# How a minibinder meets the surface of a Deinococcus thioesterase

The starting design was a 90-residue minibinder that rested several strands and an acidic loop against its target, a thioesterase from Deinococcus.

Target sequence: MSETSAPPAAPDRTRMPDLNWSDAHRAQLQMRYSDIDTNHHVNNGRYGEYLENARIQLMHDVGLWGEGERAVLARMEMDYVQEIRWGQALVVESLIEKIGRSSWTVMARILADGMPCAFARTVIVRVNAEHRPEPIPDGVREALRPLMVRG

Starting binder sequence: GIEEYRREVGGEELEIIEEGNTTTVYVEVNNRRYRIVIFKQPLEGRDQIVAFVYDDDDDDDDDDPALLYIFDPDYSLEEVLETVIRNLLQ

Structure prediction before any mutation:
């Protein structure tokens, strides 16, 4: 009898937290009062916005943002770990899992007062004005290299 | 949950998998296998439907799409697929 793996356990959180975040790109974000639900926690829909804002900062820093630059989100996976409360300092840390021909994959976490609150894996595609995938420029690949996950 | 079914569009049999906001479609056109991933996202200040077309017969990274299509958010899944399939047949 072929044995299936053990019964479903809690998600394997050790895979995502095990990354070495010491060289990550860091984006400090400002919480708005409108982000907060009636229980004084950040609405889950806002986590994606925080990740997007951080991604835009990263894209700007590496030359993928500005006039003529277009990107489309191809995939996003998010694991909610902990609630974010009003008044906590928000930082998004981002690393690059891989760089394809026209795509790149970001591994990010949201920190509230230094505590991980969410992890996300996002695939982004660079496109031209006709929305065709366009190769990532060599200069951008060089700028992304220090952010690559080690391994 | 996950909904999986088949449908014919443009004379081609499609395998369709719907999960949440994402629809994944497998199709063979002119003896090439394609994976089409469709979901709605904010783009350029408005919601739009984006269809990513991956050529599964290519050795490229499975995250690098061959083509991409953008539609107004009021397009139906059938309208999106008819457009994509028609373009692949050309």
């Amino acid at each position: 009898m072929s044995e299936t793996s053990a019964p479903p356990a809690a998600p394997d959180r050790t895979r995502m937290p095990d990354l070495n975040w010491s060289d990550a790109h860091r984006a400090q974000l400002q919480m708005r009062y409108s982000d907060i639900d009636t229980n004084h926690h950040v609405n889950n829909g806002r986590y994606g916005e925080y990740l997007e804002n951080a991604r835009i900062q990263l894209m700007h820093d590496v030359g993928l943002w500005g006039e003529g630059e277009r990107a489309v989100l191809a995939r996003m996976e998010m694991d909610y770990v902990q609630e974010i409360r009003w008044g906590q300092a928000l930082v998004v840390e981002s690393l690059i899992e891989k760089i394809g021909r026209s795509s790149w994959t970001v591994m990010a976490r949201i920190l509230a007062d230094g505590m991980p609150c969410a992890f996300a894996r996002t695939v982004i595609v660079r496109v031209n004005a006709e929305h065709r995938p366009e190769p990532i420029p060599d200069g951008v690949r060089e700028a992304l290299r220090p952010l690559m996950v080690r391994g | 949950g996950i909904e999986e079914y088949r449908r014919e569009v443009g004379g081609e049999e499609l395998e369709i998998i719907e999960e949440g906001n994402t629809t994944t479609v497998y199709v063979e056109v002119n003896n090439r296998r394609y994976r089409i991933v469709i979901f709605k996202q904010p783009l350029e200040g408005r919601d739009q439907i984006v269809a990513f077309v991956y050529d599964d017969d290519d050795d490229d990274d499975d995250d690098d799409p061959a083509l991409l299509y953008i539609f107004d958010p009021d397009y139906s899944l059938e309208e999106v697929l008819e457009t994509v399939i028609r373009n692949l047949l050309q």

All structures here were computed, and every effect on binding is a prediction drawn from them, not a measurement.

The binder's Phe39, Leu43, Val50, Phe52 and Leu68 covered a hydrophobic stretch of target strand, Val72 to Ala74, while its Gln41 hydrogen-bonded to that strand's backbone. Nearby, binder Glu44 paired with target Arg70. The binder's acidic loop, including Asp61 to Asp64, lay along the target's Lys98 and its turn from Gly100 to Ser103. Each candidate was made from the best design so far and compared with it.

## The strand face

The first candidate combined F52H/D61N/I70V. Phe52 had covered target Val72, Leu73 and Ala74, Asp61 had formed a salt bridge with target Lys98, and Ile70 had leaned on target His131. The takeaway was that predicted binding deteriorated sharply. The binder could no longer be placed reliably. A polar histidine may have suited the hydrophobic patch poorly, though any of the replacements could have contributed.

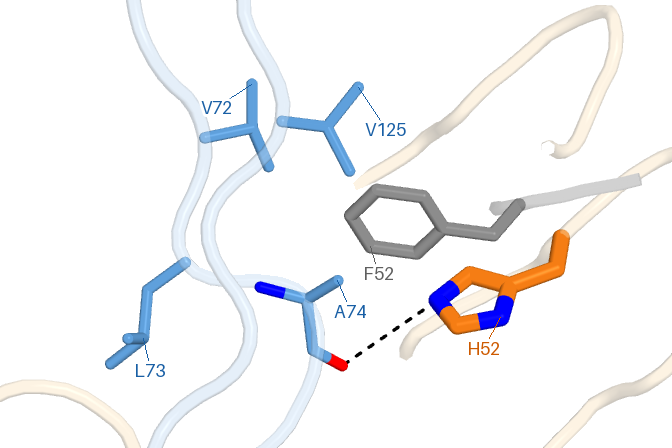
F52H is shown beside target Val72, Leu73, Ala74 and Val125, with the old side chain gray, the new one orange and target residues blue. Only one of the repeated predictions is pictured each time, with dashes for its possible hydrogen bonds; only those that persist from model to model count as bonds in the text.

Q41H changed only the glutamine that touched target Leu73 and hydrogen-bonded to its backbone. The predicted effect was much weaker binding. No convincing bound arrangement emerged. Histidine can also form hydrogen bonds, but its rigid ring probably could not reproduce glutamine's reach and angle.

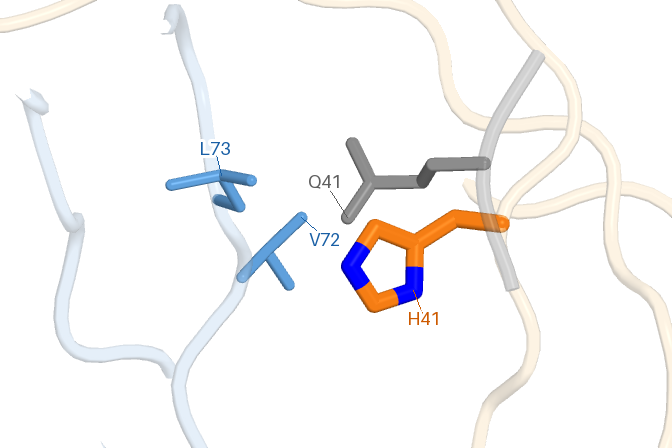
Q41H is shown with target Val72 and Leu73.

## The acidic loop and its neighboring strands

D62E lengthened a loop side chain that had made a salt bridge with target Lys98. Following this replacement, the binder was predicted to bind far more strongly, and it became the best design so far. Yet Glu62 only grazed Lys98, and binder Asp64 lost a hydrogen bond to target Ser102. The contacts did not explain the gain.

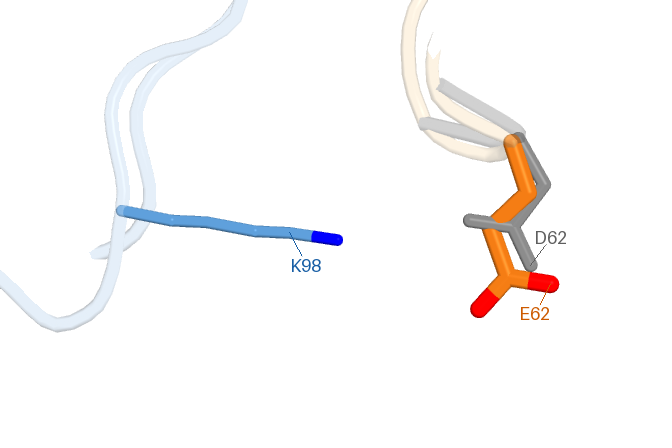
D62E is shown next to target Lys98.

F39S/L43A/F52Q/P65R altered a set of nonpolar contacts. The phenylalanines had covered the target's Val72 to Ala74 stretch, Leu43 had just reached target Ala71, and Pro65 had rested on target Val125. The takeaway was a steep fall in expected binding. The model found no dependable fit, plausibly because smaller or more polar side chains removed too much hydrophobic surface at once.

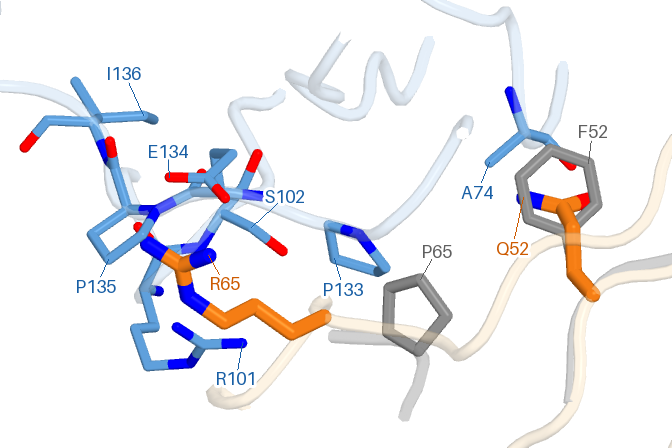
F52Q/P65R is laid onto the earlier design's pose, with target residues including Ala74, Arg101, Ser102 and Pro133.

Next came E15Y/D63N/I70V. Glu15 had no lasting target contact, and Ile70 had touched target His131. Asp63 had paired with target Lys98, touched target Val123 and made a backbone hydrogen bond to target Ser103. The modelled effect was stronger binding, and all three replacements were carried forward. Asn63 gave up the salt bridge but hydrogen-bonded to target Thr105 and stayed against Val123, while Val70 still met His131. A neutral amide can donate hydrogen bonds as well as accept them, which may suit this spot, but its contribution was not isolated.

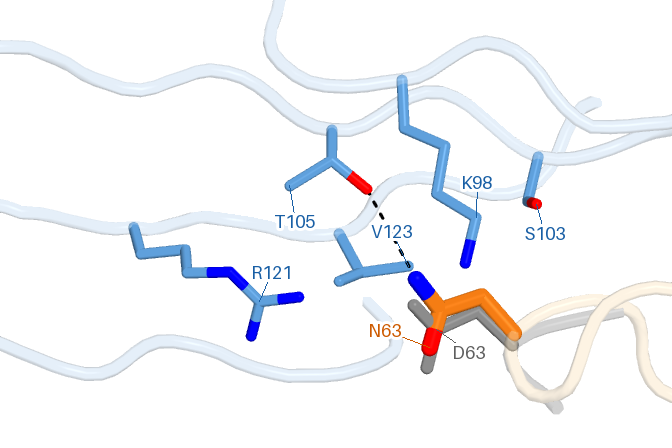
D63N is shown among target Lys98, Ser103, Thr105, Arg121 and Val123.

F39Q/P42V/N63D/S76T replaced the ring on target Ala74, the asparagine bonded to target Thr105, and two residues without stable target contacts. With these changes, the binder was expected to bind more weakly. Gln39 hydrogen-bonded to the backbone of Ala74, and Asp63 formed salt bridges with target Arg75 and Lys98. However, the Thr105 bond disappeared, as did binder Val50's contact with target Val72 and binder Glu44's bond to target His131. The new polar contacts apparently did not repay the losses.

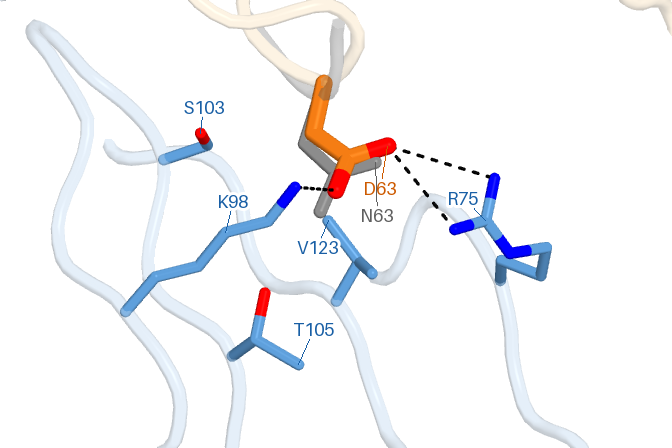
N63D is shown near target Arg75, Lys98 and Thr105, with the old binder laid onto the new pose.

## Around the edges of the interface

D56L/D58S/F71L/Y75K changed binder residues that had no consistent contact with the target. The takeaway was that computed binding improved, making this the best design so far. The new side chains made no regular target contact either, so direct contacts offered no explanation. A less negative overall charge or a change in loop shape might have helped.

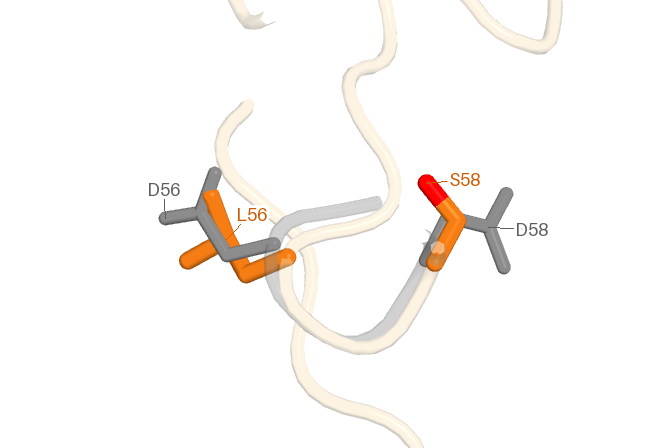
D56L/D58S is shown with no target residue close enough to draw.

E44L replaced the glutamate that formed a salt bridge with target Arg70 and a hydrogen bond with target His131. The predicted effect was weaker binding. Leu44 merely brushed Arg70. A hydrocarbon side chain can supply neither polar interaction, which probably accounted for the decline.

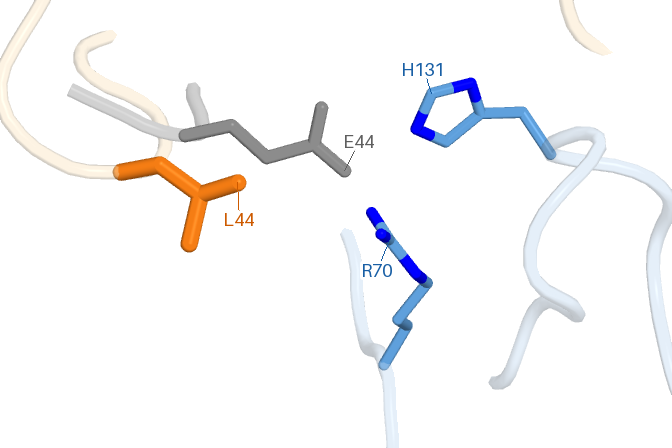
E44L is shown with target Arg70 and His131.

## The hydrophobic patch and its polar flanks

F39Y/F52M/D64Q changed both rings on the target's Val72 and Ala74 patch, along with the aspartate that hydrogen-bonded to the backbone of target Arg101, Ser102 and Ser103. Following these replacements, the binder was predicted to bind much more weakly. Tyr39 added hydrogen bonds to the target backbone, and Met52 kept the patch covered while reaching target Val125. But Gln64 no longer bonded to Ser103, and binder Glu62 lost the salt bridge it had by then formed with target Lys98. A poorer loop fit may have outweighed the additions.

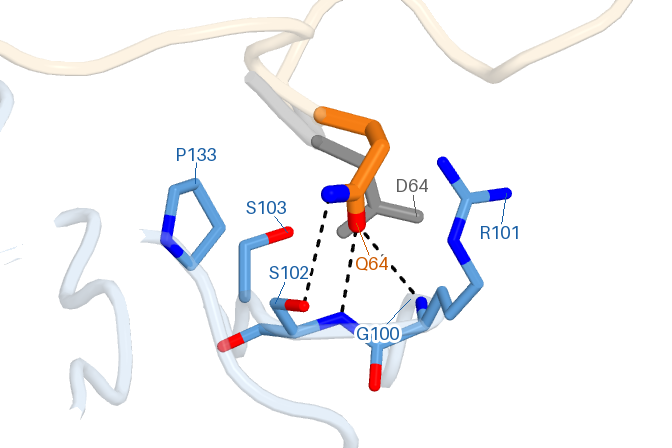
D64Q is shown against target Gly100 to Ser103 and Pro133.

E44K reversed the charge of the binder residue linked to target Arg70 and His131. The takeaway was that modelled binding deteriorated. Lys44 put a positive charge near Arg70, where repulsion would be expected. Since leucine had also fared worse here, the simplest reading was that losing the glutamate's interactions was costly in itself.

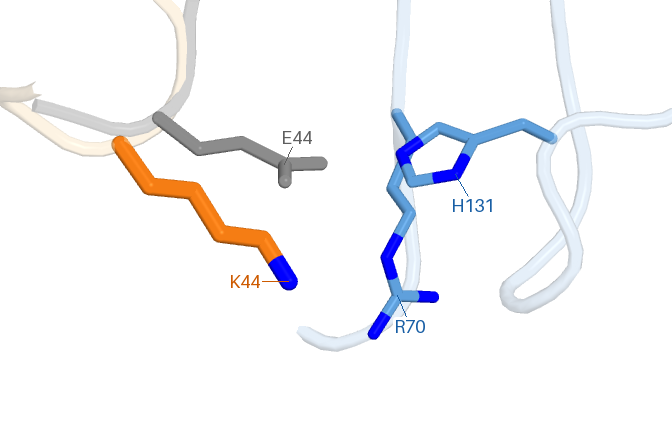
E44K is shown beside target Arg70 and His131.

In E44Q/F52L/E62D/L67Q, the outgoing glutamates had paired with target Arg70 and Lys98, Phe52 had spanned target Val72 and Ala74, and Leu67 had skimmed target Pro133. The expected effect was far weaker binding. Both salt bridges vanished, Leu52 reached Ala74 but not Val72, and Gln67 remained marginal. Lost charge pairing and thinner coverage of the patch could both have mattered.

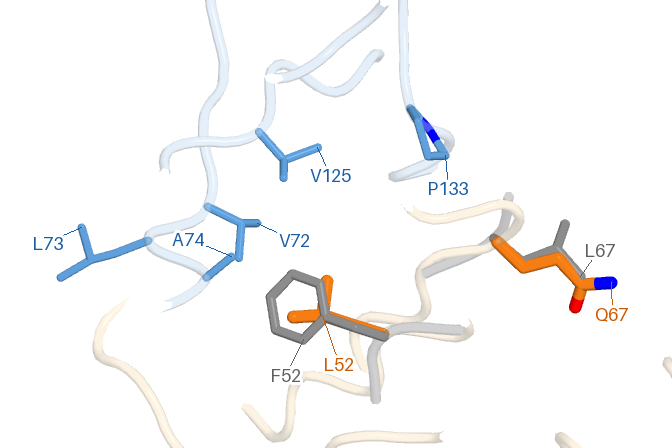
F52L/L67Q is shown with target Val72, Leu73, Ala74, Val125 and Pro133.

## The target's turn and the surfaces beside it

L43E/E44H/D61V/D64E involved both strand and loop contacts. Leu43 had touched target Val72, Glu44 and Asp61 had paired with target Arg70 and Lys98, and Asp64 had nestled into the target's turn. Afterward, the binder was predicted to bind far more weakly. Its position on the target became uncertain. Putting a charge beside a valine while removing salt-bridging acids was a plausible cause.

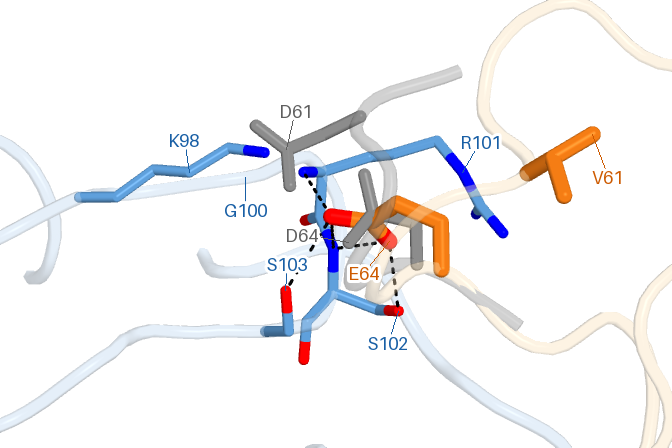
D61V/D64E is shown near target Lys98 and Gly100 to Ser103.

D64S/P65F/A66I/L68I reworked the stretch where the binder's loop entered a strand. Asp64 had held the target's turn, Pro65 and Leu68 had lain on target Val125 and Val72, and Ala66 had lightly touched target Pro133. The takeaway was a large drop in computed binding. There was no trustworthy placement to inspect. Serine may have been too short for the turn, or the bulkier residues at binder positions 65 and 66 may have crowded the junction.

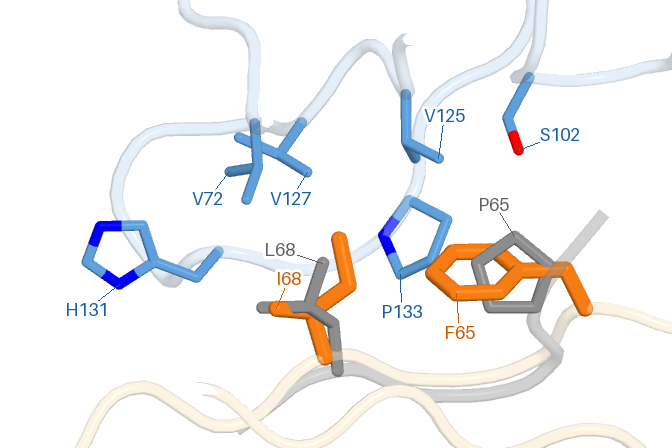
P65F/L68I is laid onto the earlier design's pose, with target residues including Val72, Val125, Val127 and Pro133.

V50I/E62L/D64E replaced the binder residues that met target Val72, Lys98 and the turn, respectively. The modelled effect was weaker binding. Glu64 preserved the hydrogen bonds to the turn, but Ile50 and Leu62 made no sustained target contact, and binder Leu68 slipped off Val72. These losses seemed to outweigh a new salt bridge between binder Asp60 and target Arg101.

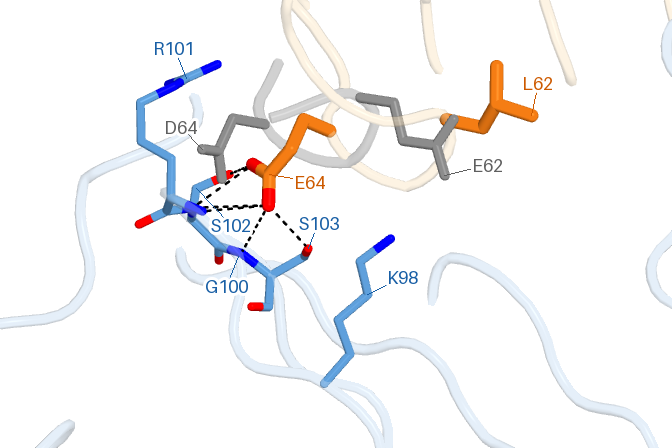
E62L/D64E is shown with target Lys98 and Gly100 to Ser103.

D61E/E62H/D64Q/V70F changed both partners of target Lys98, the aspartate in the target's turn and the valine against target His131. Following these replacements, the binder was expected to bind much less strongly. The model could not settle on a bound position. The loop had lost negative charge beside a positive part of the target, and the large Phe70 may also have been hard to accommodate.

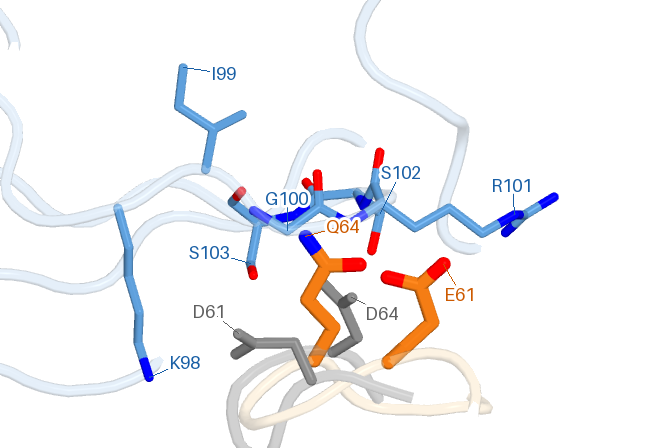
D61E/D64Q is laid onto the earlier design's pose beside target Lys98 to Ser103.

## The strand contacts near target Val72 and His131

In E44D/V50K/F52M/A66G, Glu44 had linked target Arg70 and His131, Val50 and Phe52 had shared target Val72, and Ala66 had grazed target Pro133. The takeaway was that predicted binding deteriorated severely. No reliable complex emerged. Burying a charged lysine against Val72 was a reasonable suspect, although the other replacements could not be cleared.

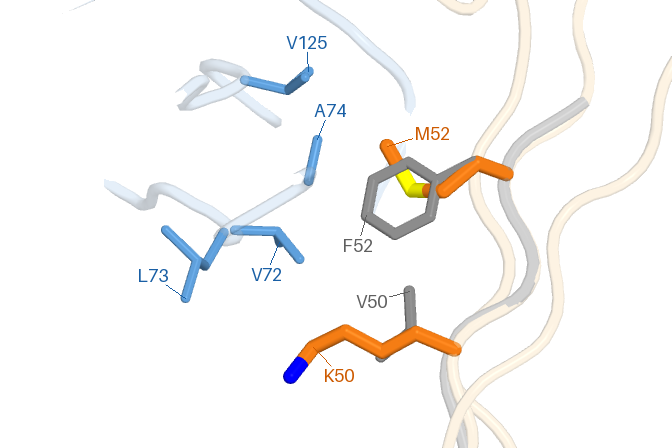
V50K/F52M is laid onto the earlier design's pose with target Val72, Leu73, Ala74 and Val125.

Q41A/E62M/V70A replaced the glutamine bonded to the backbone of target Leu73, the glutamate paired with target Lys98 and the valine on target His131. The computed effect was much weaker binding. Ala70 still touched His131, but Ala41 lost its hold, Met62 scarcely reached Lys98, and binder Val50 left target Val72. Together with Q41H, this suggested that the glutamine's hydrogen bond helped align the strand face.

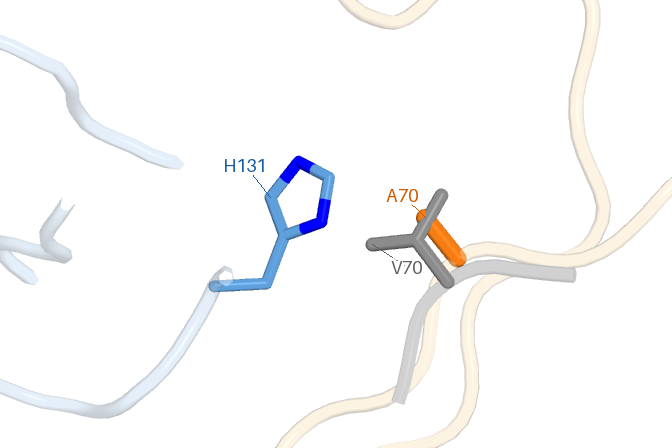
V70A is shown beside target His131.

## What this surface asks of a binder

The best design overall carried E15Y/D56L/D58S/D62E/D63N/I70V/F71L/Y75K. It was predicted to bind far better than the starting design, and its interface was modelled with confidence.

Final binder sequence: GIEEYRREVGGEELYIIEEGNTTTVYVEVNNRRYRIVIFKQPLEGRDQIVAFVYDLDSDDDENDPALLYVLDPDKSLEEVLETVIRNLLQ

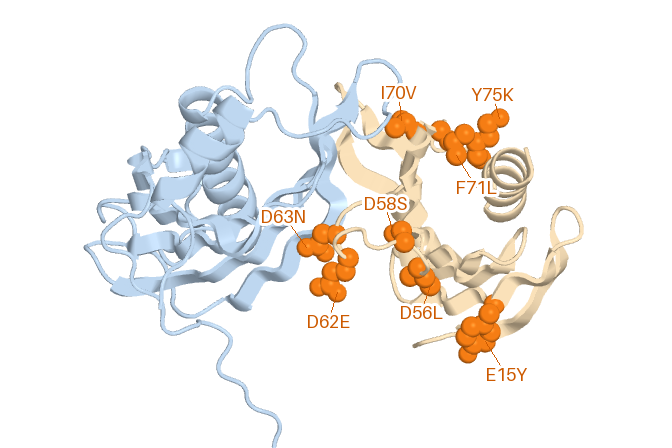
The whole final complex is shown with the target pale blue, the binder pale orange and side chains that differ from the start as orange spheres.

The predictions favored a hydrophobic binder face over target Val72 and Ala74, with phenylalanines at binder positions 39 and 52 supported by Leu43, Val50 and Leu68. Binder Pro65 and Val70 extended the packing to target Val125 and His131. Most of this evidence came from combined replacements, so it supported the group more firmly than any one member.

Single replacements gave clearer preferences on the binder: glutamine at 41 for the backbone of target Leu73, glutamate at 44 for target Arg70 and His131, and glutamate over aspartate at 62, near target Lys98. The favored loop also had Asp61 beside Lys98, a neutral Asn63 facing target Thr105 and Asp64 tucked into the target's turn. Acids at binder positions 56 and 58, outside the contact surface, were dispensable.

The predictions argued against putting polar or charged side chains on the hydrophobic patch, placing leucine or lysine opposite target Arg70, and stripping acids from the loop where it met Lys98 and the turn, with binder position 63 the exception. They favored keeping the hydrophobic face and its polar anchors engaged together over adding new contacts at their expense.